# Antibody side chains at the surface of PyrR

The target is the bifunctional protein PyrR from Chrysiogenaceae.

Target sequence: MREIMSARDVDHALTRVASQIIEKHKDISATMVVGLRTRGEHLGRRLVEKLKQMTGHEVPFGVMDSTLYRDDLSMAQSAPVLKGPLAAFDFDGKKVIIVDDVLYTARTIRSALYCVMDQGRPALVEIFVLIDRGHNELPLYAEYVGMKVPTFRDERVKVCLQEIDDEDRVYILQSKDGE

Starting antibody Fv, with heavy chain (HC) and light chain (LC) each numbered sequentially: VH: QVQLVQSGAEVKKPGASVKVSCKASGYTFTDYNISWVRQAPGQGLEWMGVIKANGKTRYAQKLQGRVTMTTDTSTSTAYMELRSLRSDDTAVYYCARREMGTMDVWGQGTTVTVSS VL: DIQMTQSPSSLSASVGDRVTITCRASEDVDNDHSWYQQKPGKAPKLLIYANEFLETGVPSRFSGSGSGTDFTLTISSLQPEDFATYYCQQNIRGHTFGQGTKLEIK

Modelled complex:
């Protein structure tokens, strides 16, 4: 395995992305953040906190649990679960930022985008991922990226966050032989 | 060579406290978290908690209020203290280095016996 | 807490056999799952992390598979040194171990 982001790098990436959002949105009062469970939720909460620290505005935050929704096995049995106050999902006319930890084939992001568009009529939808590892199978990409890291298909990116993993670090994983 | 060396076996009476040490070598101590895991005789593994490199701790809910984990960075040593000991606290206590939420390097274990 | 249930609790097998041990989580743990081996009187040893990646020094006859709630450890051709107790672990919400699977010589 190989470390590609330290705790400082993760924090710096979140600060940079918060600044990019502020510059692009200009008026943060119409911005909303939706974090994808599990690690996108924690990245999303941190992003909202940085936006609050930098602008004084409390950006609405909701959580989307899409683990019950699988687009690679034909018809899903249930819609993604939405968690948070009702106002965090009032998307009409809003600038919605979907947050996840890793962008790979873009299939998870497509499912999240579908759910957002099913809930309302946002003015725009943007995607933030901490890591873009390449290998998009759909014409979707993230507007905000912490780090773009080309990877082989047999590698896996692991994002570790203090809230779950008791550390902030990002790794590239490969199997190690026992010889 | 990465290594965790624990303090020796302890015999305690119910109501007492025990403090187990775990000295690290072969790596930068402040770069990794330390978890503590115990194993009662003939039983499985029970996660007790973690002490992070920044000194913050997270404990298993069952042990909240009875356990304290600390470190001494100048000696590269982690400590686990368990208070108000009961007979069901008799176990082997392990420290382990954390990486990505797993425990990749383990100490040799410290047997703690609680008997009246 | 997420409960981890291993199956079977014990297993007898011969050298050369293919062995499969399963672990079921009470909630989705994604790929935040690991396997440990423990021999009598010894500390546990990490075998597999992030569900499918072998730790350094672990023979390739060991493999991990599954995701979400159902996980499998497979030993493709059992060796004499593989007789031990095996534990699964989740590490997404707290840390819980399975109850263990004792693998004995037949």
């Amino acid at each position: 395995m190989r470390e590609i982001m330290s705790a400082r790098d993760v924090d710096h990436a979140l600060t940079r992305v918060a600044s990019q959002i502020i510059e692009k949105h200009k008026d943060i009062s119409a911005t909303m953040v939706v974090g994808l469970r599990t690690r996108g939720e924690h990245l999303g909460r941190r992003l909202v906190e940085k936006l609050k620290q930098m602008t004084g505005h409390e950006v609405p935050f909701g959580v989307m649990d899409s683990t019950l929704y699988r687009d690679d096995l034909s018809m899903a049995q249930s819609a993604p679960v939405l968690k948070g106050p009702l106002a965090a999902f009032d998307f009409d006319g809003k600038k919605v930022i979907i947050v996840d930890d890793v962008l790979y084939t873009a299939r998870t992001i497509r499912s999240a985008l579908y759910c957002v568009m099913d809930q309302g009529r946002p003015a725009l939808v943007e995607i933030f991922v901490l890591i873009d590892r390449g290998h998009n199978e759909l014409p979707l990409y993230a507007e905000y990226v912490g780090m773009k890291v080309p990877t082989f298909r047999d590698e896996r990116v692991k994002v570790c966050l203090q809230e779950i993993d008791d550390e902030d670090r990002v790794y590239i994983l490969q199997s190690k032989d026992g010889e | 060579q990465v290594q965790l060396v624990q303090s020796g076996a302890e015999v305690k009476k119910p109501g007492a406290s025990v403090k187990v040490s775990c000295k690290a070598s072969g790596y930068t101590f402040t770069d990794y978290n330390i978890s503590w895991v115990r194993q009662a005789p003939g039983q499985g593994l029970e996660w007790m908690g973690v002490i992070k490199a920044n000194g913050k701790t997270r404990y298993a809910q069952k042990l909240q209020g009875r356990v304290t984990m600390t470190t001494d960075t100048s000696t590269s040593t982690a400590y686990m203290e368990l208070r108000s000991l009961r007979s069901d606290d008799t176990a082997v206590y392990y420290c382990a280095r954390r990486e990505m939420g797993t425990m990749d390097v383990w100490g040799q274990g410290t047997t703690v016996t609680v008997s009246s | 807490d997420i409960q981890m249930t291993q199956s079977p609790s014990s297993l007898s097998a011969s050298v050369g056999d293919r062995v499969t041990i399963t672990c079921r989580a009470s909630e989705d743990v994604d790929n935040d799952h690991s396997w440990y081996q423990q021999k009598p009187g010894k500390a546990p040893k990490l075998l597999i992390y992030a569900n499918e990646f072998l730790e350094t020094g672990v023979p390739s006859r060991f493999s991990g598979s599954g995701s979400g709630t159902d996980f499998t450890l497979t030993i493709s051709s059992l060796q004499p040194e593989d007789f031990a107790t095996y534990y699964c672990q989740q590490n997404i919400r707290g840390h819980t171990f399975g109850q263990g699977t004792k693998l004995e010589i037949k």

Every structure and every effect on binding described here comes from computational prediction, with nothing measured.

## The target surface around M1, T38 and R156

If LC Y49→N is made in the starting design, would you predict a stronger or weaker binder?

Weaker. This framework tyrosine rests against target M1 and L173 and hydrogen-bonds to the backbone of target Q174. With asparagine, the complex cannot be modelled with confidence. The shorter side chain probably can neither cover that nonpolar patch nor reach the backbone, and the tyrosine stays.

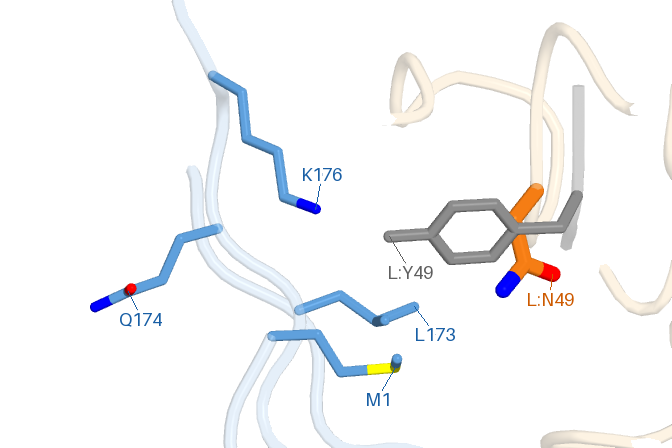
LC Y49→N beside target M1, L173, Q174 and K176, with the old side chain gray, the new one orange and target residues blue. Each close-up shows one of several predicted models, with close polar atoms joined by dashes; the text follows the consensus of the predictions, so the two can differ.

Does LC D30→E make the binder stick better to the target in the model?

Yes, predicted binding improves. The aspartate in CDR-L1 has no consistent partner, whereas glutamate hydrogen-bonds to target T38. An extra methylene seems to supply the reach while keeping a negative charge near target R37 and R39. The replacement joins the best design so far.

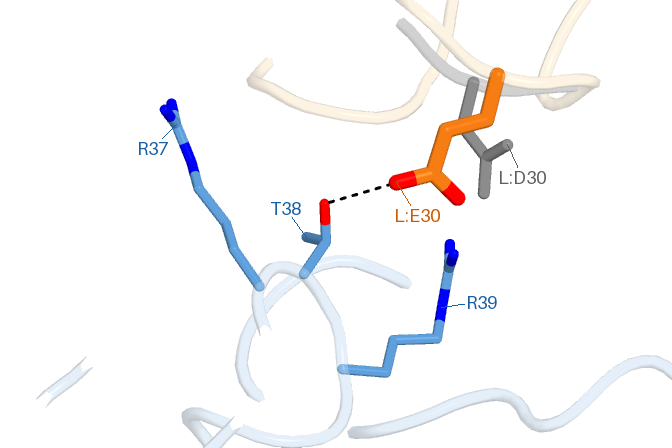
LC D30→E with target R37, T38 and R39.

Suppose the best design so far acquires HC M100→A. Which way would predicted binding move?

Downward, most likely. This CDR-H3 methionine nestles among target M1, K158, C160, Y171 and L173. Alanine keeps the backbone hydrogen bond to target E167 and still touches target M1 and Y171, but loses the rest. A new salt bridge from LC E27 to target R37 apparently cannot make up for the emptier pocket, so methionine is retained.

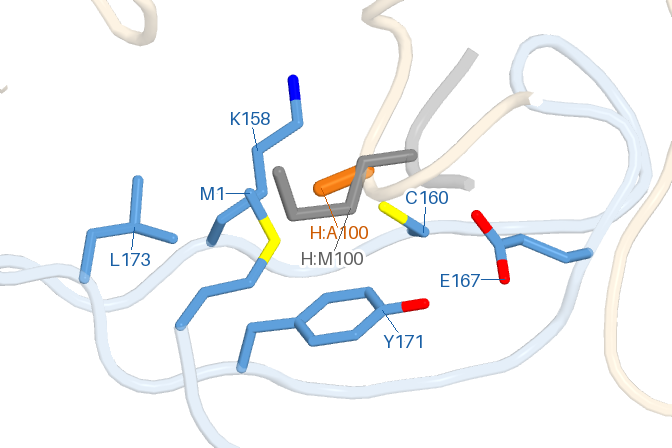
HC M100→A among target M1, K158, C160, E167, Y171 and L173.

With LC F53→Y, would you expect a stronger or weaker binder?

Much weaker, by prediction. The CDR-L2 phenylalanine lies against target R156, L173, Q174 and S175, and the tyrosine version yields no reliable model of the complex. Only a hydroxyl is added, so the site may lack either room or a hydrogen-bonding partner for it. Phenylalanine remains.

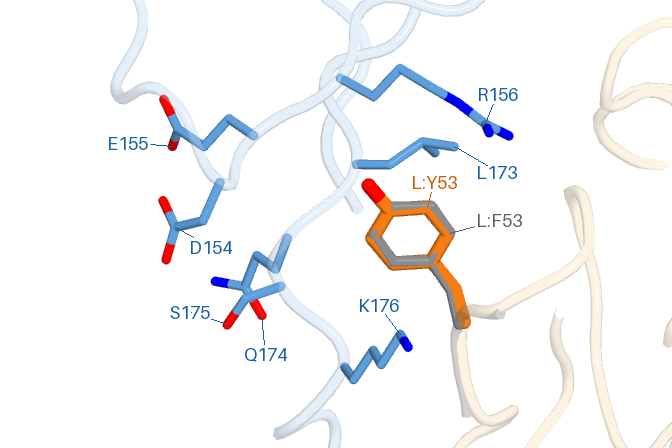
LC F53→Y near target R156, L173, Q174 and S175.

Is LC E52→L predicted to help the binder hold the target?

No, computed binding is far worse. This glutamate, also in CDR-L2, lies along target R156 and forms a salt bridge with it. With leucine, no dependable binding arrangement emerges. Leucine offers nonpolar surface but cannot pair with the arginine's charge, which is the likely cost. The replacement is dropped.

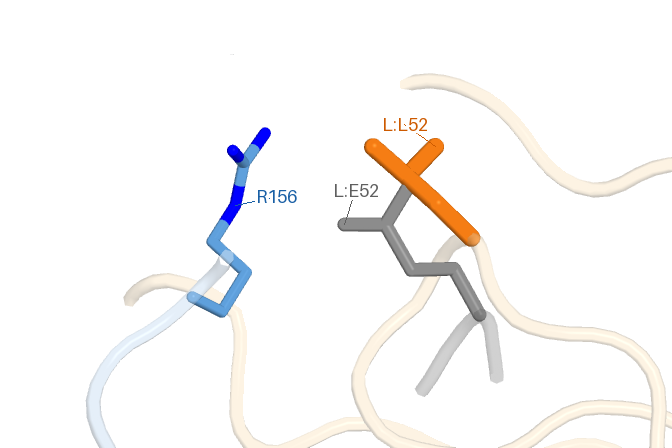
LC E52→L beside target R156.

## CDR-H2 and target D166

If the best design so far takes on HC V50→A, where does modelled binding go?

Sharply downward. The valine sits against target D166, and with alanine the binder's placement becomes uncertain. Losing two methyl groups may leave a gap beside the aspartate or loosen the neighboring binder residues, though one modest contact does not fully explain so large a fall. Valine is kept.

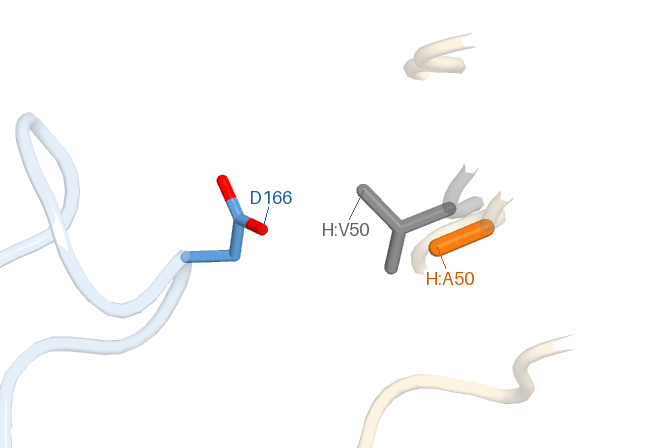
HC V50→A beside target D166.

Would HC K52→L give a stronger or weaker binder in the prediction?

Far weaker. The lysine hydrogen-bonds to target Q162 and runs alongside target D166, forming a salt bridge with it. The leucine variant has no trustworthy modelled complex. A shorter, purely nonpolar side chain seems ill suited to these polar partners, and it is not adopted.

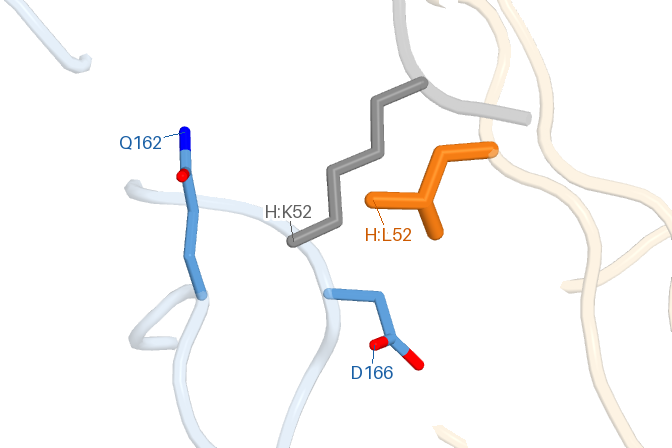
HC K52→L with target Q162 and D166.

Does HC K52→R improve predicted binding?

No, it stays roughly where it was. Arginine preserves both the close contact and the salt bridge with target D166, and its hydrogen bond goes to the backbone of target Q162. Set beside the leucine result, this suggests that the position suits a long, positively charged hydrogen-bond donor. The best design so far keeps lysine.

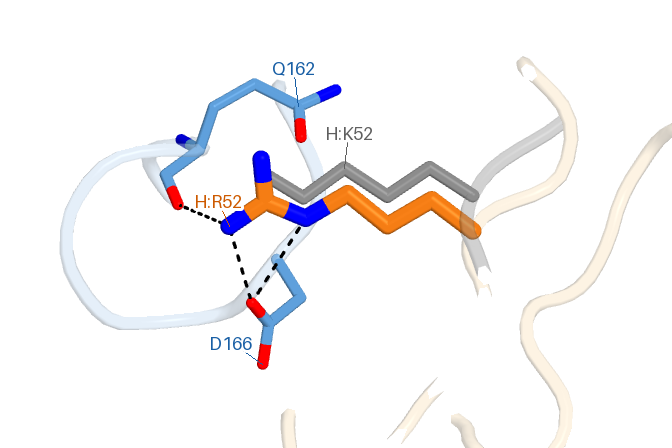
HC K52→R with target Q162 and D166.

In which direction would HC R58→Y push computed binding?

Steeply downward. This arginine also forms a salt bridge with target D166, and with tyrosine the prediction fails to settle on a credible complex. A rigid, neutral ring presumably cannot stand in for a flexible positive side chain facing a carboxylate. Arginine stays.

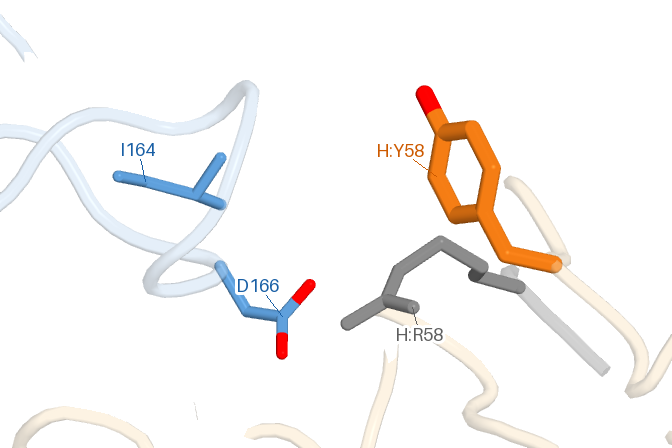
HC R58→Y near target I164 and D166.

If HC K52→R + HC N54→D are made together, is the predicted binder stronger or weaker?

Stronger. Here HC R52 still leans on target D166, but lacks the lysine's salt bridge and its hydrogen bond to target Q162. HC position 54 has no lasting target contact as either residue. Elsewhere, HC R98 loses a hydrogen bond to the backbone of target D165, and LC D32 comes close to that same acidic residue.

These contacts do not explain the gain. Arginine alone made little difference, which points to HC D54 or to the combination, but the aspartate is never tried by itself. Both replacements are carried forward.

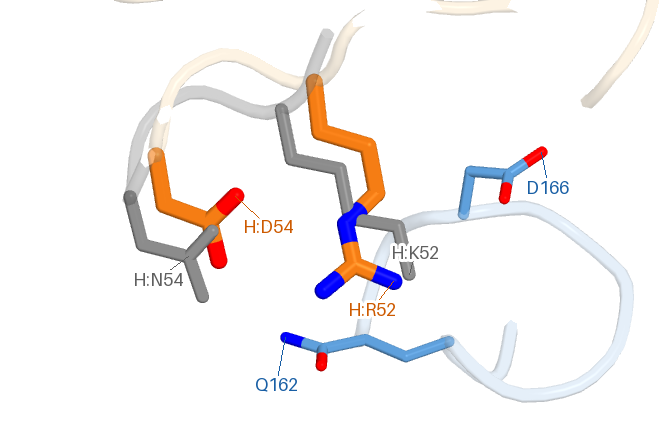
HC K52→R + HC N54→D with target Q162 and D166.

## The LC loops and CDR-H3

Do LC N31→L + LC E52→L make the modelled binder stick better?

No, predicted binding becomes far worse. Both original residues touch target R156, the glutamate through a salt bridge as well, and the double variant cannot be placed reliably on the target. LC E52→L caused a large loss on its own, so it could account for this one, and the round says little about LC position 31. Neither is kept.

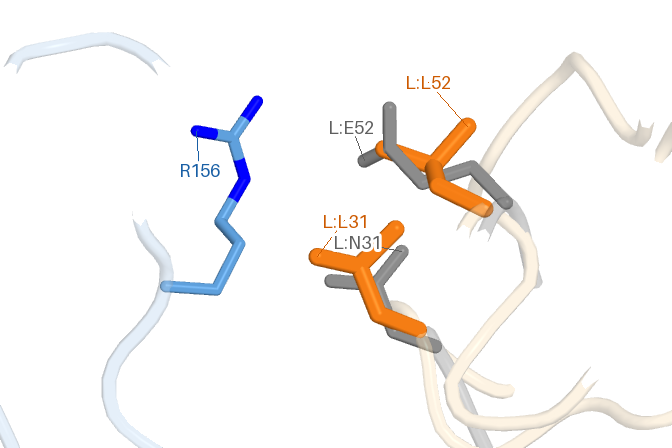
LC N31→L + LC E52→L around target R156.

Were the best design so far to gain LC H95→R, which way would binding be expected to move?

Downward, most likely. The CDR-L3 histidine makes no regular contact with the target. Arginine reaches the backbone of target I164 with a hydrogen bond, and LC R93 gains one to target T38. Those additions do not explain a loss, although the longer, charged side chain might crowd its neighbors. Histidine is retained.

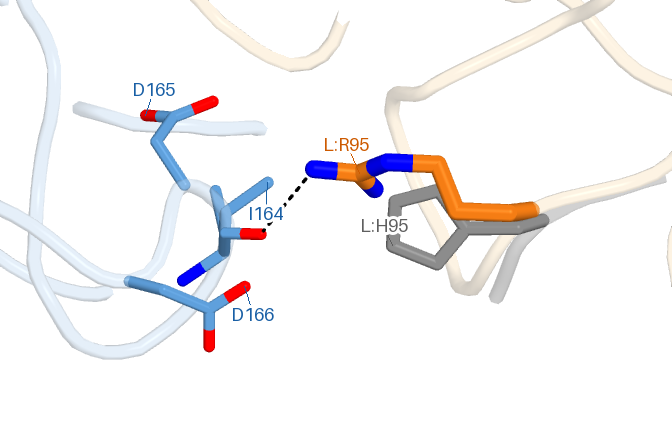
LC H95→R near target I164, D165 and D166.

Would you predict a stronger or weaker binder after HC E99→I?

Stronger. The CDR-H3 glutamate touches only target M1, while isoleucine contacts both target M1 and Y171. HC V50 also regains its contact with target D166, and LC D32 is no longer close to the like charge of target D165. A hydrophobic side chain plausibly suits this methionine and aromatic ring better than a carboxylate does. The replacement enters the best design so far.

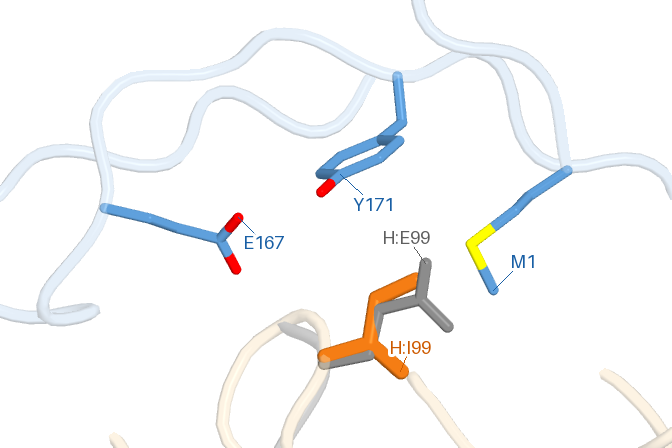
HC E99→I with target M1, E167 and Y171.

With HC I99 in place, does LC H95→R improve computed binding?

No, it makes predicted binding far worse. Histidine now just grazes target D166. Arginine forms a salt bridge with that residue and again hydrogen-bonds to the backbone of target I164, so the contacts once more fail to explain the result. One possibility is that the space around the aspartate, already flanked by HC R52, R58 and R98, tolerates no further bulk or positive charge. Histidine stays.

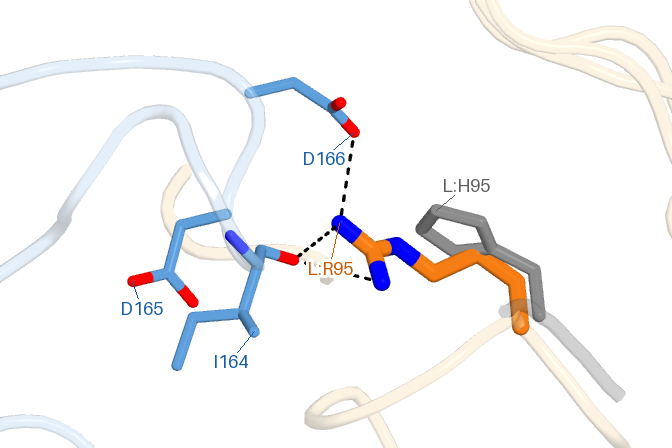
LC H95→R, in the design carrying HC I99, near target I164, D165 and D166.

If HC R98→L is introduced, in which direction does predicted binding move?

Upward, most likely. This CDR-H3 arginine presses against target D166 and forms a salt bridge with it, whereas leucine only brushes it. LC E30 gains a hydrogen bond to the backbone of target T38, while LC D32 again approaches the like charge of target D165.

The local contacts alone would not suggest a gain. With HC R52 and R58 nearby, this positive charge may be surplus, and leucine may let the loop sit more comfortably. The replacement is carried forward.

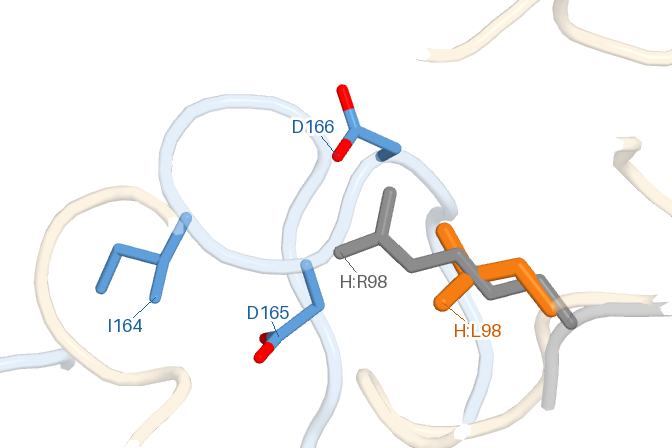
HC R98→L near target I164, D165 and D166.

Is the binder expected to be stronger or weaker with LC I92→L?

Neither, as predicted binding is comparable to before. At this CDR-L3 position, both isomers rest against target T38. The contact seems to accept either branching pattern in a nonpolar side chain of this size. The best design so far keeps isoleucine.

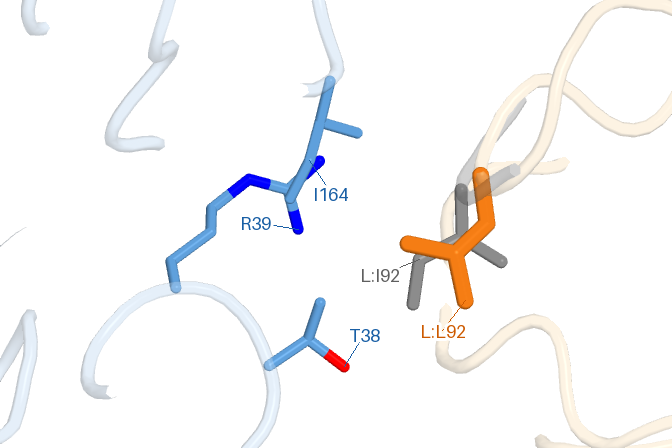
LC I92→L near target T38, R39 and I164.

Does LC N31→L, on its own, tighten modelled binding?

No, the prediction stays about level. Leucine lies against target R156 as asparagine does, although LC E30 loses a salt bridge with target R39. The amide therefore appears dispensable, which supports LC E52→L as the main cause of the earlier pair's loss. Asparagine is kept.

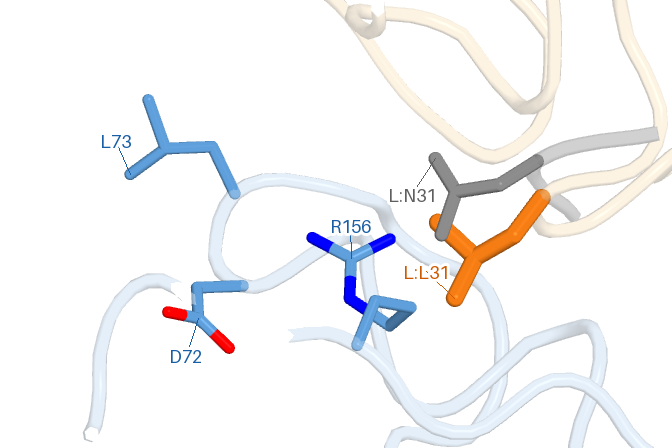
LC N31→L with target D72, L73 and R156.

## The whole interface

The best design overall carries LC D30→E + HC K52→R + HC N54→D + HC R98→L + HC E99→I. It is predicted to bind far better than the starting design, and its interface is modelled with confidence.

Final sequence: VH: QVQLVQSGAEVKKPGASVKVSCKASGYTFTDYNISWVRQAPGQGLEWMGVIRADGKTRYAQKLQGRVTMTTDTSTSTAYMELRSLRSDDTAVYYCARLIMGTMDVWGQGTTVTVSS VL: DIQMTQSPSSLSASVGDRVTITCRASEDVENDHSWYQQKPGKAPKLLIYANEFLETGVPSRFSGSGSGTDFTLTISSLQPEDFATYYCQQNIRGHTFGQGTKLEIK

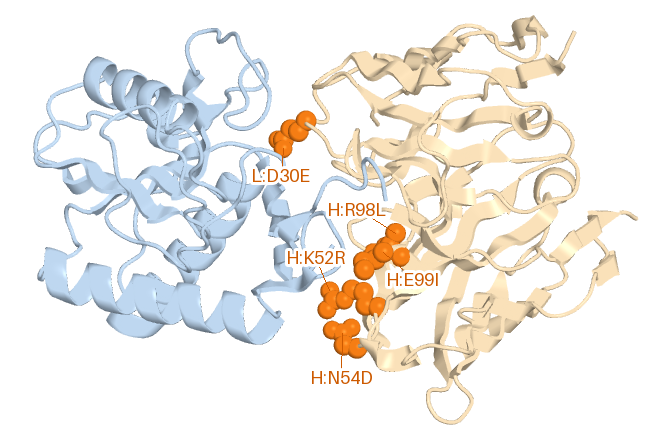
The final complex, with the target pale blue, the binder pale orange and side chains that differ from the start as orange spheres.

On the patch around target M1, Y171 and L173, the predictions favor substantial hydrophobic and aromatic side chains: HC I99, HC M100, LC Y49 and LC F53. They disfavor shrinking HC M100 or LC Y49, or adding a hydroxyl to LC F53.

Along the target's basic surface, they favor acids with enough reach. LC E52 pairs with target R156 and should not give way to leucine, while LC E30 reaches target T38 and R39. LC N31 and LC I92 are more forgiving, each accepting leucine with little predicted change.

Around target D166, the predictions favor valine at HC 50, a long basic residue at HC 52 and arginine at HC 58, with HC D54 favored only as tried, alongside HC R52. Further positive charge is best avoided here: leucine is preferred to arginine at HC 98, and histidine to arginine at LC 95, even though either arginine can form a salt bridge with the target.